Interviewer: A binder for this site has to cover greasy side chains while satisfying the backbone groups and charges among them, which give up water when buried. The target is a PqqD family protein from Streptococcus.

Target sequence: MKIKSGYMLNKLGNQFVVVAIGDRSKEFQGMIKLNESASFLWKRLEEEMKQDQLVAALQAEYELSEEVARRDVEAFLAILSQQGILAE

Starting minibinder: GASIIDFYFNFIEIIPIKEMSPEELKLYMLVLDDLYLKGEPGISKEEIKKQIKILEKALKEKEQ

Predicted starting complex, target first:
């Protein structure tokens, strides 16, 4: 799994914002607001990643149980998949 | 256990331009202005300008 090219993650103050530019903006006209943990997952998905790798990374960074970390990763990935943000 | 980053905290929000508040539109334009000044590999300044114009129009419609 990997984020499609053309999304730009930016930190402005305490906010994490993704914007689409170039060819991506032709498919997506909007803003993606992320909290800190979602921005962490987004940054890792800028490279090819497996779901279990994301779960382990989130668990280690935020000291979460596997159950909570897996649920959060699954919800995040489901949203990205539904919105067509993940490369196939 | 409880988590401060589970789905109850709305960790991702996807906002179409038509649904953005004036504050969100200004934030988006601020990001684009910064990218325009610094330059970004693989993205032309013309494409950045086009997106800024779209946001400016949306902002004017919201402030009316």
């Amino acid at each position: 799994m990997k984020i499609k090219s053309g999304y730009m993650l930016n930190k402005l103050g305490n906010q994490f914002v993704v914007v689409a530019i170039g060819d991506r903006s032709k498919e997506f006209q909007g803003m993606i607001k992320l909290n800190e943990s979602a921005s962490f997952l987004w940054k890792r998905l800028e490279e090819e990643m497996k779901q279990d790798q994301l779960v382990a990374a989130l668990q280690a960074e935020y000291e979460l149980s596997e159950e909570v970390a897996r649920r959060d990763v699954e919800a995040f990935l489901a949203i990205l998949s539904q919105q067509g943000i993940l490369a196939e | 256990g409880a988590s401060i980053i589970d789905f109850y905290f709305n960790f991702i929000e996807i906002i179409p331009i038509k649904e953005m508040s004036p504050e969100e539109l200004k934030l988006y334009m601020l990001v684009l202005d910064d990218l325009y000044l610094k330059g970004e590999p693989g993205i032309s300044k013309e494409e950045i300008k086009k997106q800024i114009k779209i946001l400016e129009k949306a902002l004017k419609e919201k402030e009316q």

What kind of evidence do we have?

Designer: Every structure and binding effect here is computed, with nothing measured. Each design makes swaps in the current lead, initially the starting minibinder.

Interviewer: What do Ile12Arg, Glu13Lys and Gln51Glu do?

Designer: Predicted binding is reduced. Ile12 originally lies against target Ile32, Leu34 and Ile79, Glu13 pairs backbones with target Lys33, and Gln51 hydrogen-bonds to target Gln29. The variant cannot be placed reliably, so a charge in that greasy patch is only a suspected cause.

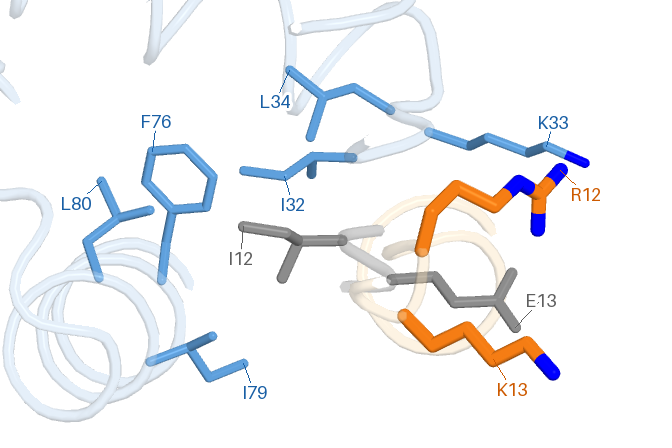
Ile12Arg and Glu13Lys near target Ile32, Lys33 and Leu34, with old side chains gray, new ones orange and target residues blue. Throughout, dashed lines are the polar contacts of just the one model drawn; only those that persist from model to model count as bonds in the text.

Interviewer: And Ile12Thr, Glu13Asp and Ile14Val?

Designer: Predicted affinity falls, again without a dependable structure. Ile14 originally meets target Phe28, Ile32 and Gln83. Shrinking both isoleucines may leave the binder's strand too little nonpolar surface.

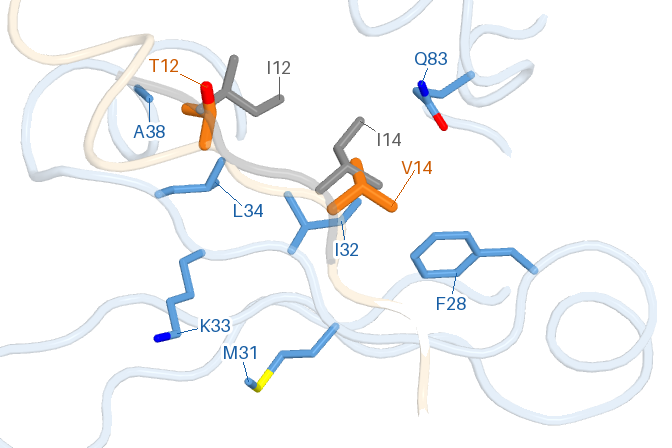
Ile12Thr and Ile14Val near target Phe28, Ile32 and Leu34.

Interviewer: What about Phe7Gln, Phe11Leu, Glu13Asp and Ile54Val?

Designer: Predicted binding is essentially unchanged, so the lead stays. Leu11 loses target Ala75 and Phe76, but the backbone bonds to target Asn35 and Lys33 survive. Binder positions 7 and 54 have only glancing contacts to lose.

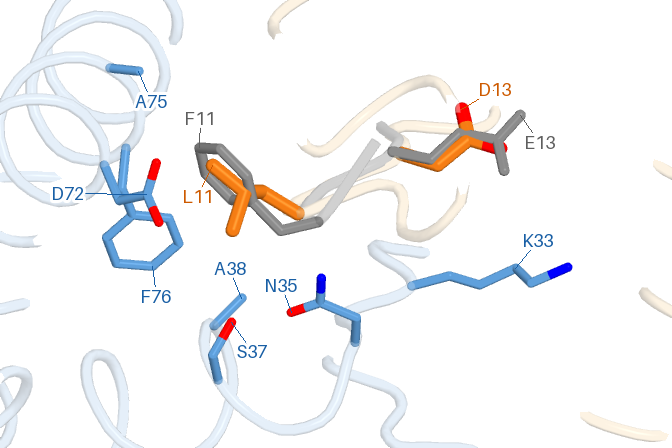
Phe11Leu and Glu13Asp near target Lys33, Asn35 and Phe76.

Interviewer: How do Ser3Tyr, Phe11Met and Ile17His fare?

Designer: Predicted affinity holds about level, and they are not kept. Met11 trades target Ala75 for Asp72, His17 retains the backbone bond to target Gln29, and Tyr3 finds no regular partner.

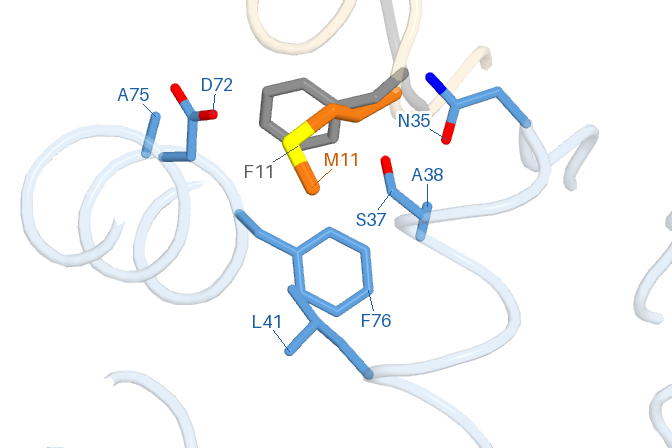
Phe11Met near target Ala38, Asp72 and Phe76.

Interviewer: And Ser3Leu, Asp6Tyr and Leu27Val?

Designer: The modelled interface is about as good, leaving the lead in place. Binder positions 3 and 6 remain unengaged, while Val27 loses target Val17 but still reaches Leu12 and Met31.

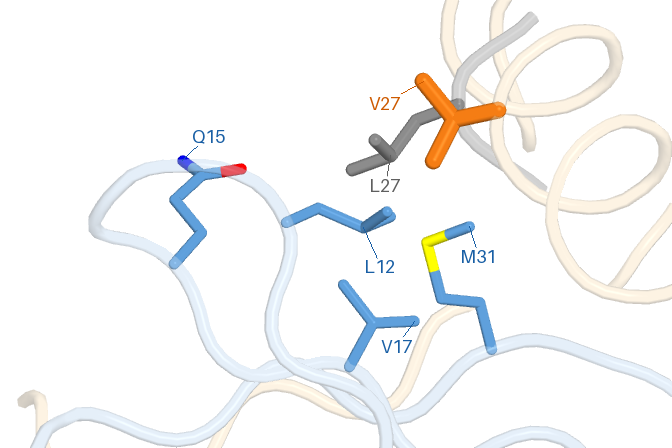
Leu27Val near target Leu12, Val17 and Met31.

Interviewer: What follows from Phe11His, Ile12Asp and Ile14Val?

Designer: Predicted binding is reduced, and the binder's placement becomes uncertain. Aspartate would be costly to bury against target Leu34 and Ile79, though the companion swaps may contribute.

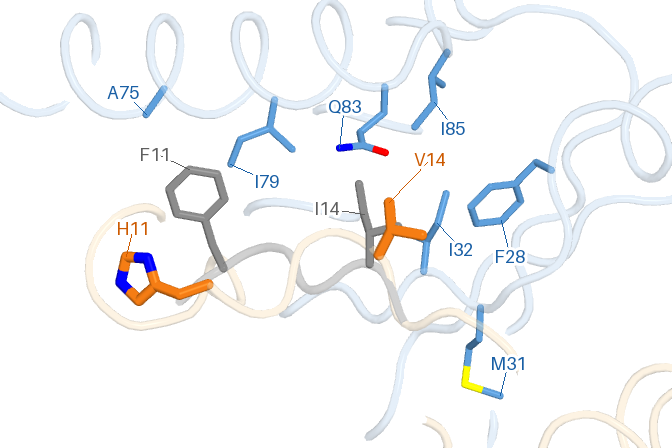
Phe11His and Ile14Val, laid onto the current lead's pose, near target Phe28, Ile32 and Ala75.

Interviewer: What about Phe9Glu, Ile14Val and Leu35Ala?

Designer: Predicted affinity rises, making this the current lead. The contacts hardly explain why: Glu9 has no stable partner, Val14 retains only target Phe28, and Ala35 loses target Met8, which binder Val31 picks up. Since Val14 is acceptable here, suspicion for the earlier declines shifts toward position 12.

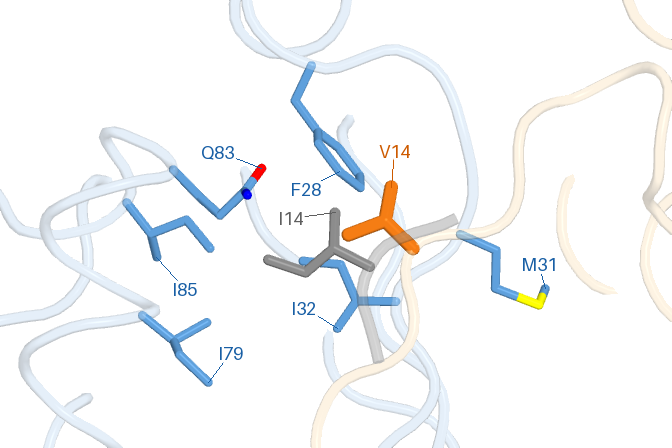
Ile14Val near target Phe28, Ile32 and Gln83.

Interviewer: And Pro16Arg, Asp34Glu and Ala35Ile?

Designer: The modelled interface improves, and all three carry forward. Where proline only grazes the target, Arg16 lies against target Phe28 and hydrogen-bonds to Gln83. Ile35 reaches target Met8, Asn10 and Ile21, while Glu34 just brushes target Leu12. Longer reach plausibly helps, but no swap is isolated.

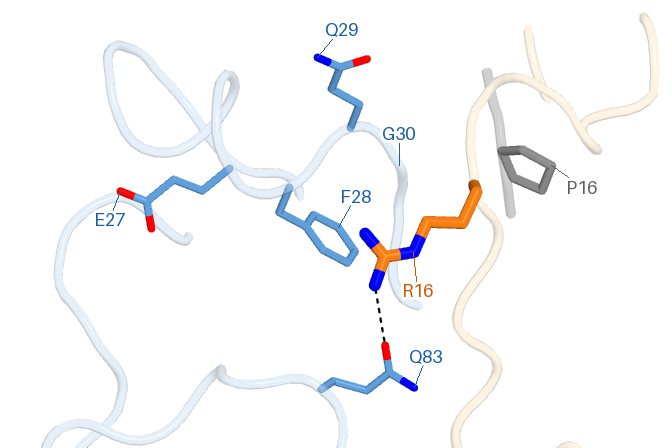
Pro16Arg near target Phe28 and Gln83.

Interviewer: How do Arg16Ser, Glu24Val and Ile35Tyr compare?

Designer: Predicted affinity falls sharply. Ser16 gives up target Phe28 and Gln83, and Val24 cannot keep glutamate's salt bridge to target Lys33. Tyr35 retains its neighbours and adds a hydrogen bond to target Asn10, so the other swaps look likelier causes.

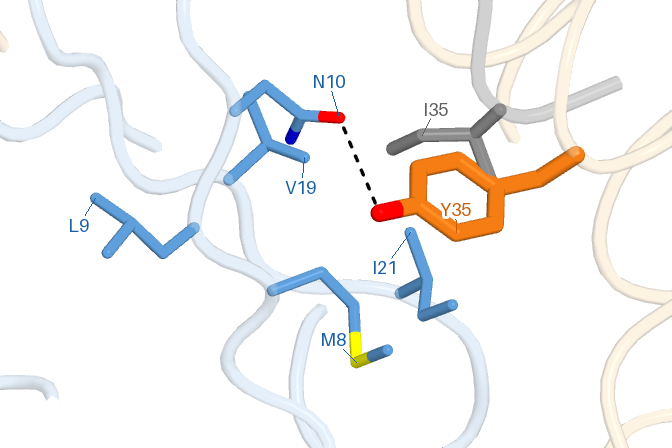
Ile35Tyr near target Met8, Asn10 and Ile21.

Interviewer: What do Phe7Arg, Asn10Tyr and Tyr28His do?

Designer: Predicted binding is improved, and this becomes the current lead. Unlike the unengaged asparagine, Tyr10 settles against target Ala38, Asp72 and Phe76, hydrogen-bonding to the Phe76 backbone. Binder Tyr8 also gains target Ser37, Leu58 and Tyr62. Arg7 stays free, and His28 loses target Gly30 while keeping Val19 and Met31. The gain probably comes from aromatic rings covering the target's helices.

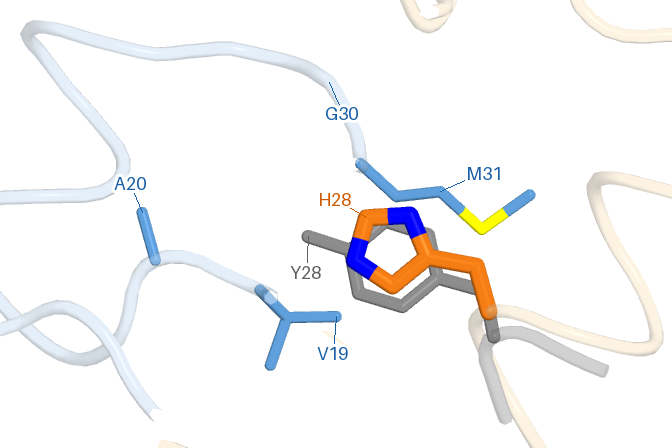
Tyr28His near target Val19, Gly30 and Met31.

Interviewer: And Phe11Ser, Glu13Gly and Val14Ala?

Designer: The modelled interface deteriorates. The backbone bonds persist, but Ser11 loses packing against target Lys33, and Ala14 falls short of target Ile32. Glycine may also loosen the binder's strand.

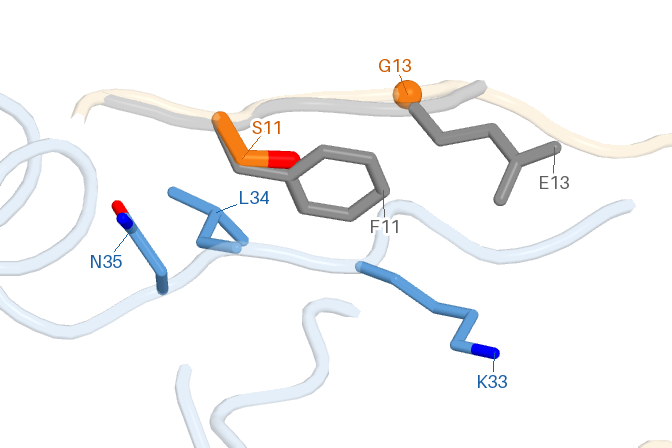
Phe11Ser and Glu13Gly near target Lys33, Leu34 and Asn35.

Interviewer: What about Phe11Asn, Glu24Arg and His28Asp?

Designer: Predicted binding is greatly reduced, with no trustworthy arrangement to inspect. Arg24 could turn the attraction to target Lys33 into repulsion, Asp28 would put charge against target Val19 and Met31, and Asn11 removes the ring beside target Asn35.

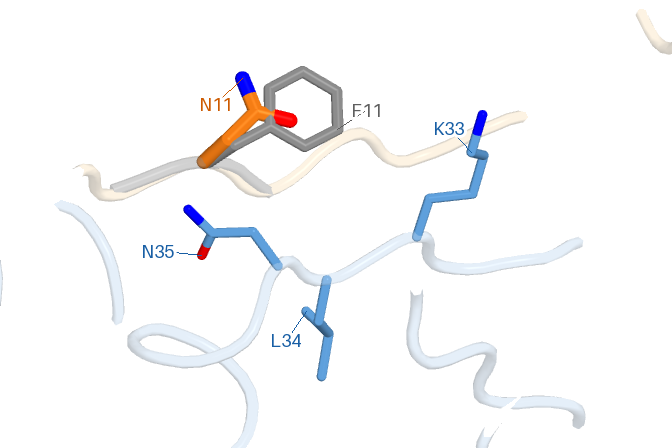
Phe11Asn near target Lys33, Leu34 and Asn35.

Interviewer: How do Ile15Val, Glu19Asp, Glu40Val and Ile43Val fare?

Designer: Predicted affinity rises, and all four join the current lead. Val15 keeps its backbone bond to target Met31 but leaves target Lys33, which now forms a salt bridge with binder Glu13. Perhaps the smaller side chain makes room for that pairing. Val40 and Val43 still meet target Met8 and Ile21 respectively, and position 19 remains unengaged.

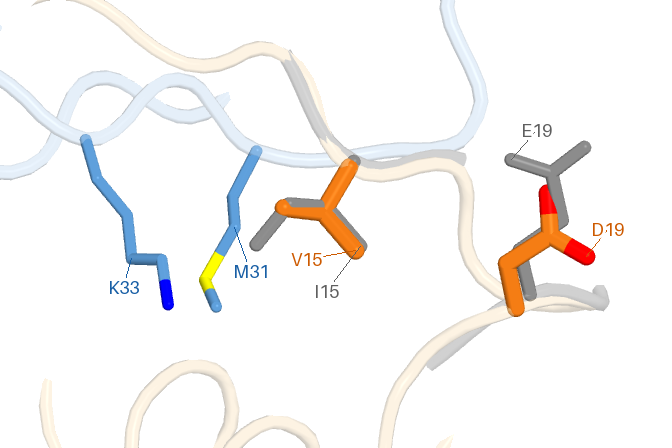
Ile15Val and Glu19Asp with target Met31 and Lys33.

Interviewer: And Tyr8Gln, Leu32Ile and Ile48Arg?

Designer: The modelled interface deteriorates severely. Tyr8 sits among target Ser37, Leu58, Tyr62, Leu64 and Val68 and hydrogen-bonds to Asp72, whereas glutamine holds none of these. Binder positions 32 and 48 only skim the target beforehand, so the missing ring is the likeliest cause.

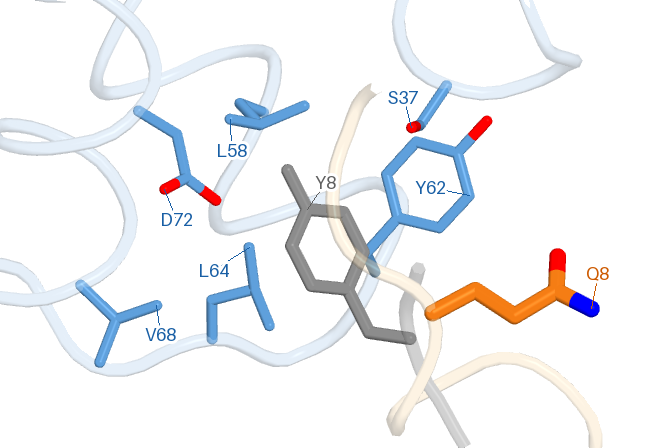
Tyr8Gln near target Leu58, Tyr62 and Asp72.

Interviewer: What follows from Phe11Gly, Arg16Met and Met20Ala?

Designer: Predicted binding is roughly unchanged, and the lead stands. Gly11 keeps backbone pairing with target Asn35, Met16 keeps target Phe28 without the Gln83 bond, and Ala20 loses target Gly30 and Met31. Binder Val15 and Leu27 now meet that methionine, perhaps compensating. Binder Tyr8 also loses some packing, so the contacts explain this only partly.

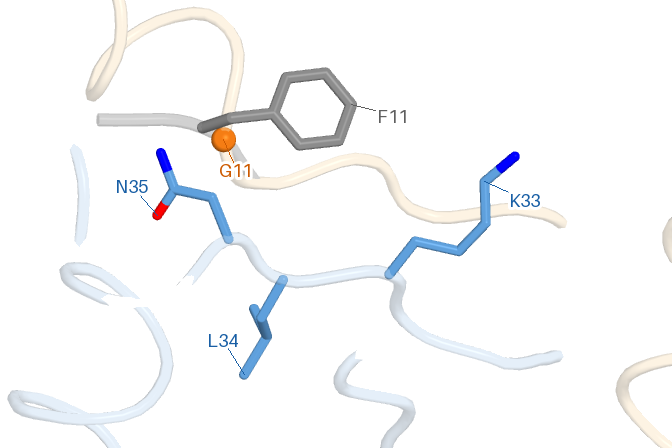
Phe11Gly near target Lys33, Leu34 and Asn35.

Interviewer: What about Tyr8Trp, Tyr10Phe and Ile17Val?

Designer: Predicted affinity stays about the same, so they are not adopted. Trp8 keeps most of tyrosine's neighbours and a hydrogen bond to target Asp72. Phe10 loses the bond to target Phe76 but adds packing against Ser37 and Leu41, suggesting the ring matters more than its hydroxyl. Val17 preserves the contacts with target Gln29.

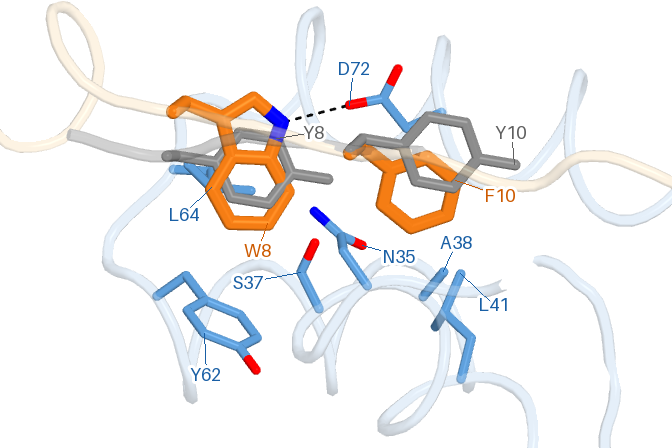
Tyr8Trp and Tyr10Phe near target Ser37, Leu41, Tyr62 and Asp72.

Interviewer: Which design is best overall?

Designer: The current lead, whose predicted binding is greatly improved over the start. It carries Phe7Arg, Phe9Glu, Asn10Tyr, Ile14Val, Ile15Val, Pro16Arg, Glu19Asp, Tyr28His, Asp34Glu, Leu35Ile, Glu40Val and Ile43Val.

Its sequence: GASIIDRYEYFIEVVRIKDMSPEELKLHMLVLDEIYLKGVPGVSKEEIKKQIKILEKALKEKEQ

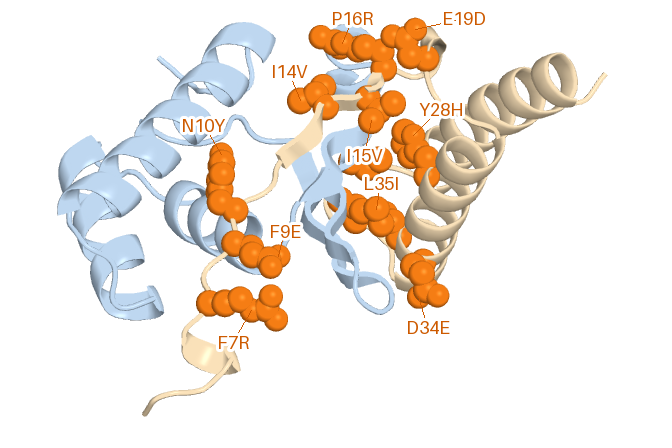
The final complex, with the target pale blue, the binder pale orange and side chains that differ from the start as orange spheres.

Interviewer: What does this target want from a binder?

Designer: The swaps come in groups, so individual preferences are inferences. The predictions favor an extended segment whose positions 11, 13, 15 and 17 pair backbones with target Asn35, Lys33, Met31 and Gln29. Their side chains can vary, especially at 11. The models also favor aromatic rings at binder positions 8 and 10 against the target's helices, branched nonpolar residues at 12 and 14, and a long side chain at 16 beside target Phe28.

On the binder's helix, they favor glutamate at 24 facing target Lys33, supported by Glu13 from the strand, and largely nonpolar packing from positions 27, 28, 31 and 35 across the target's sheet. They argue against polar or charged residues at 12, losing the ring at 8, removing or reversing the charge at 24, and trimming several strand side chains to glycine or alanine together.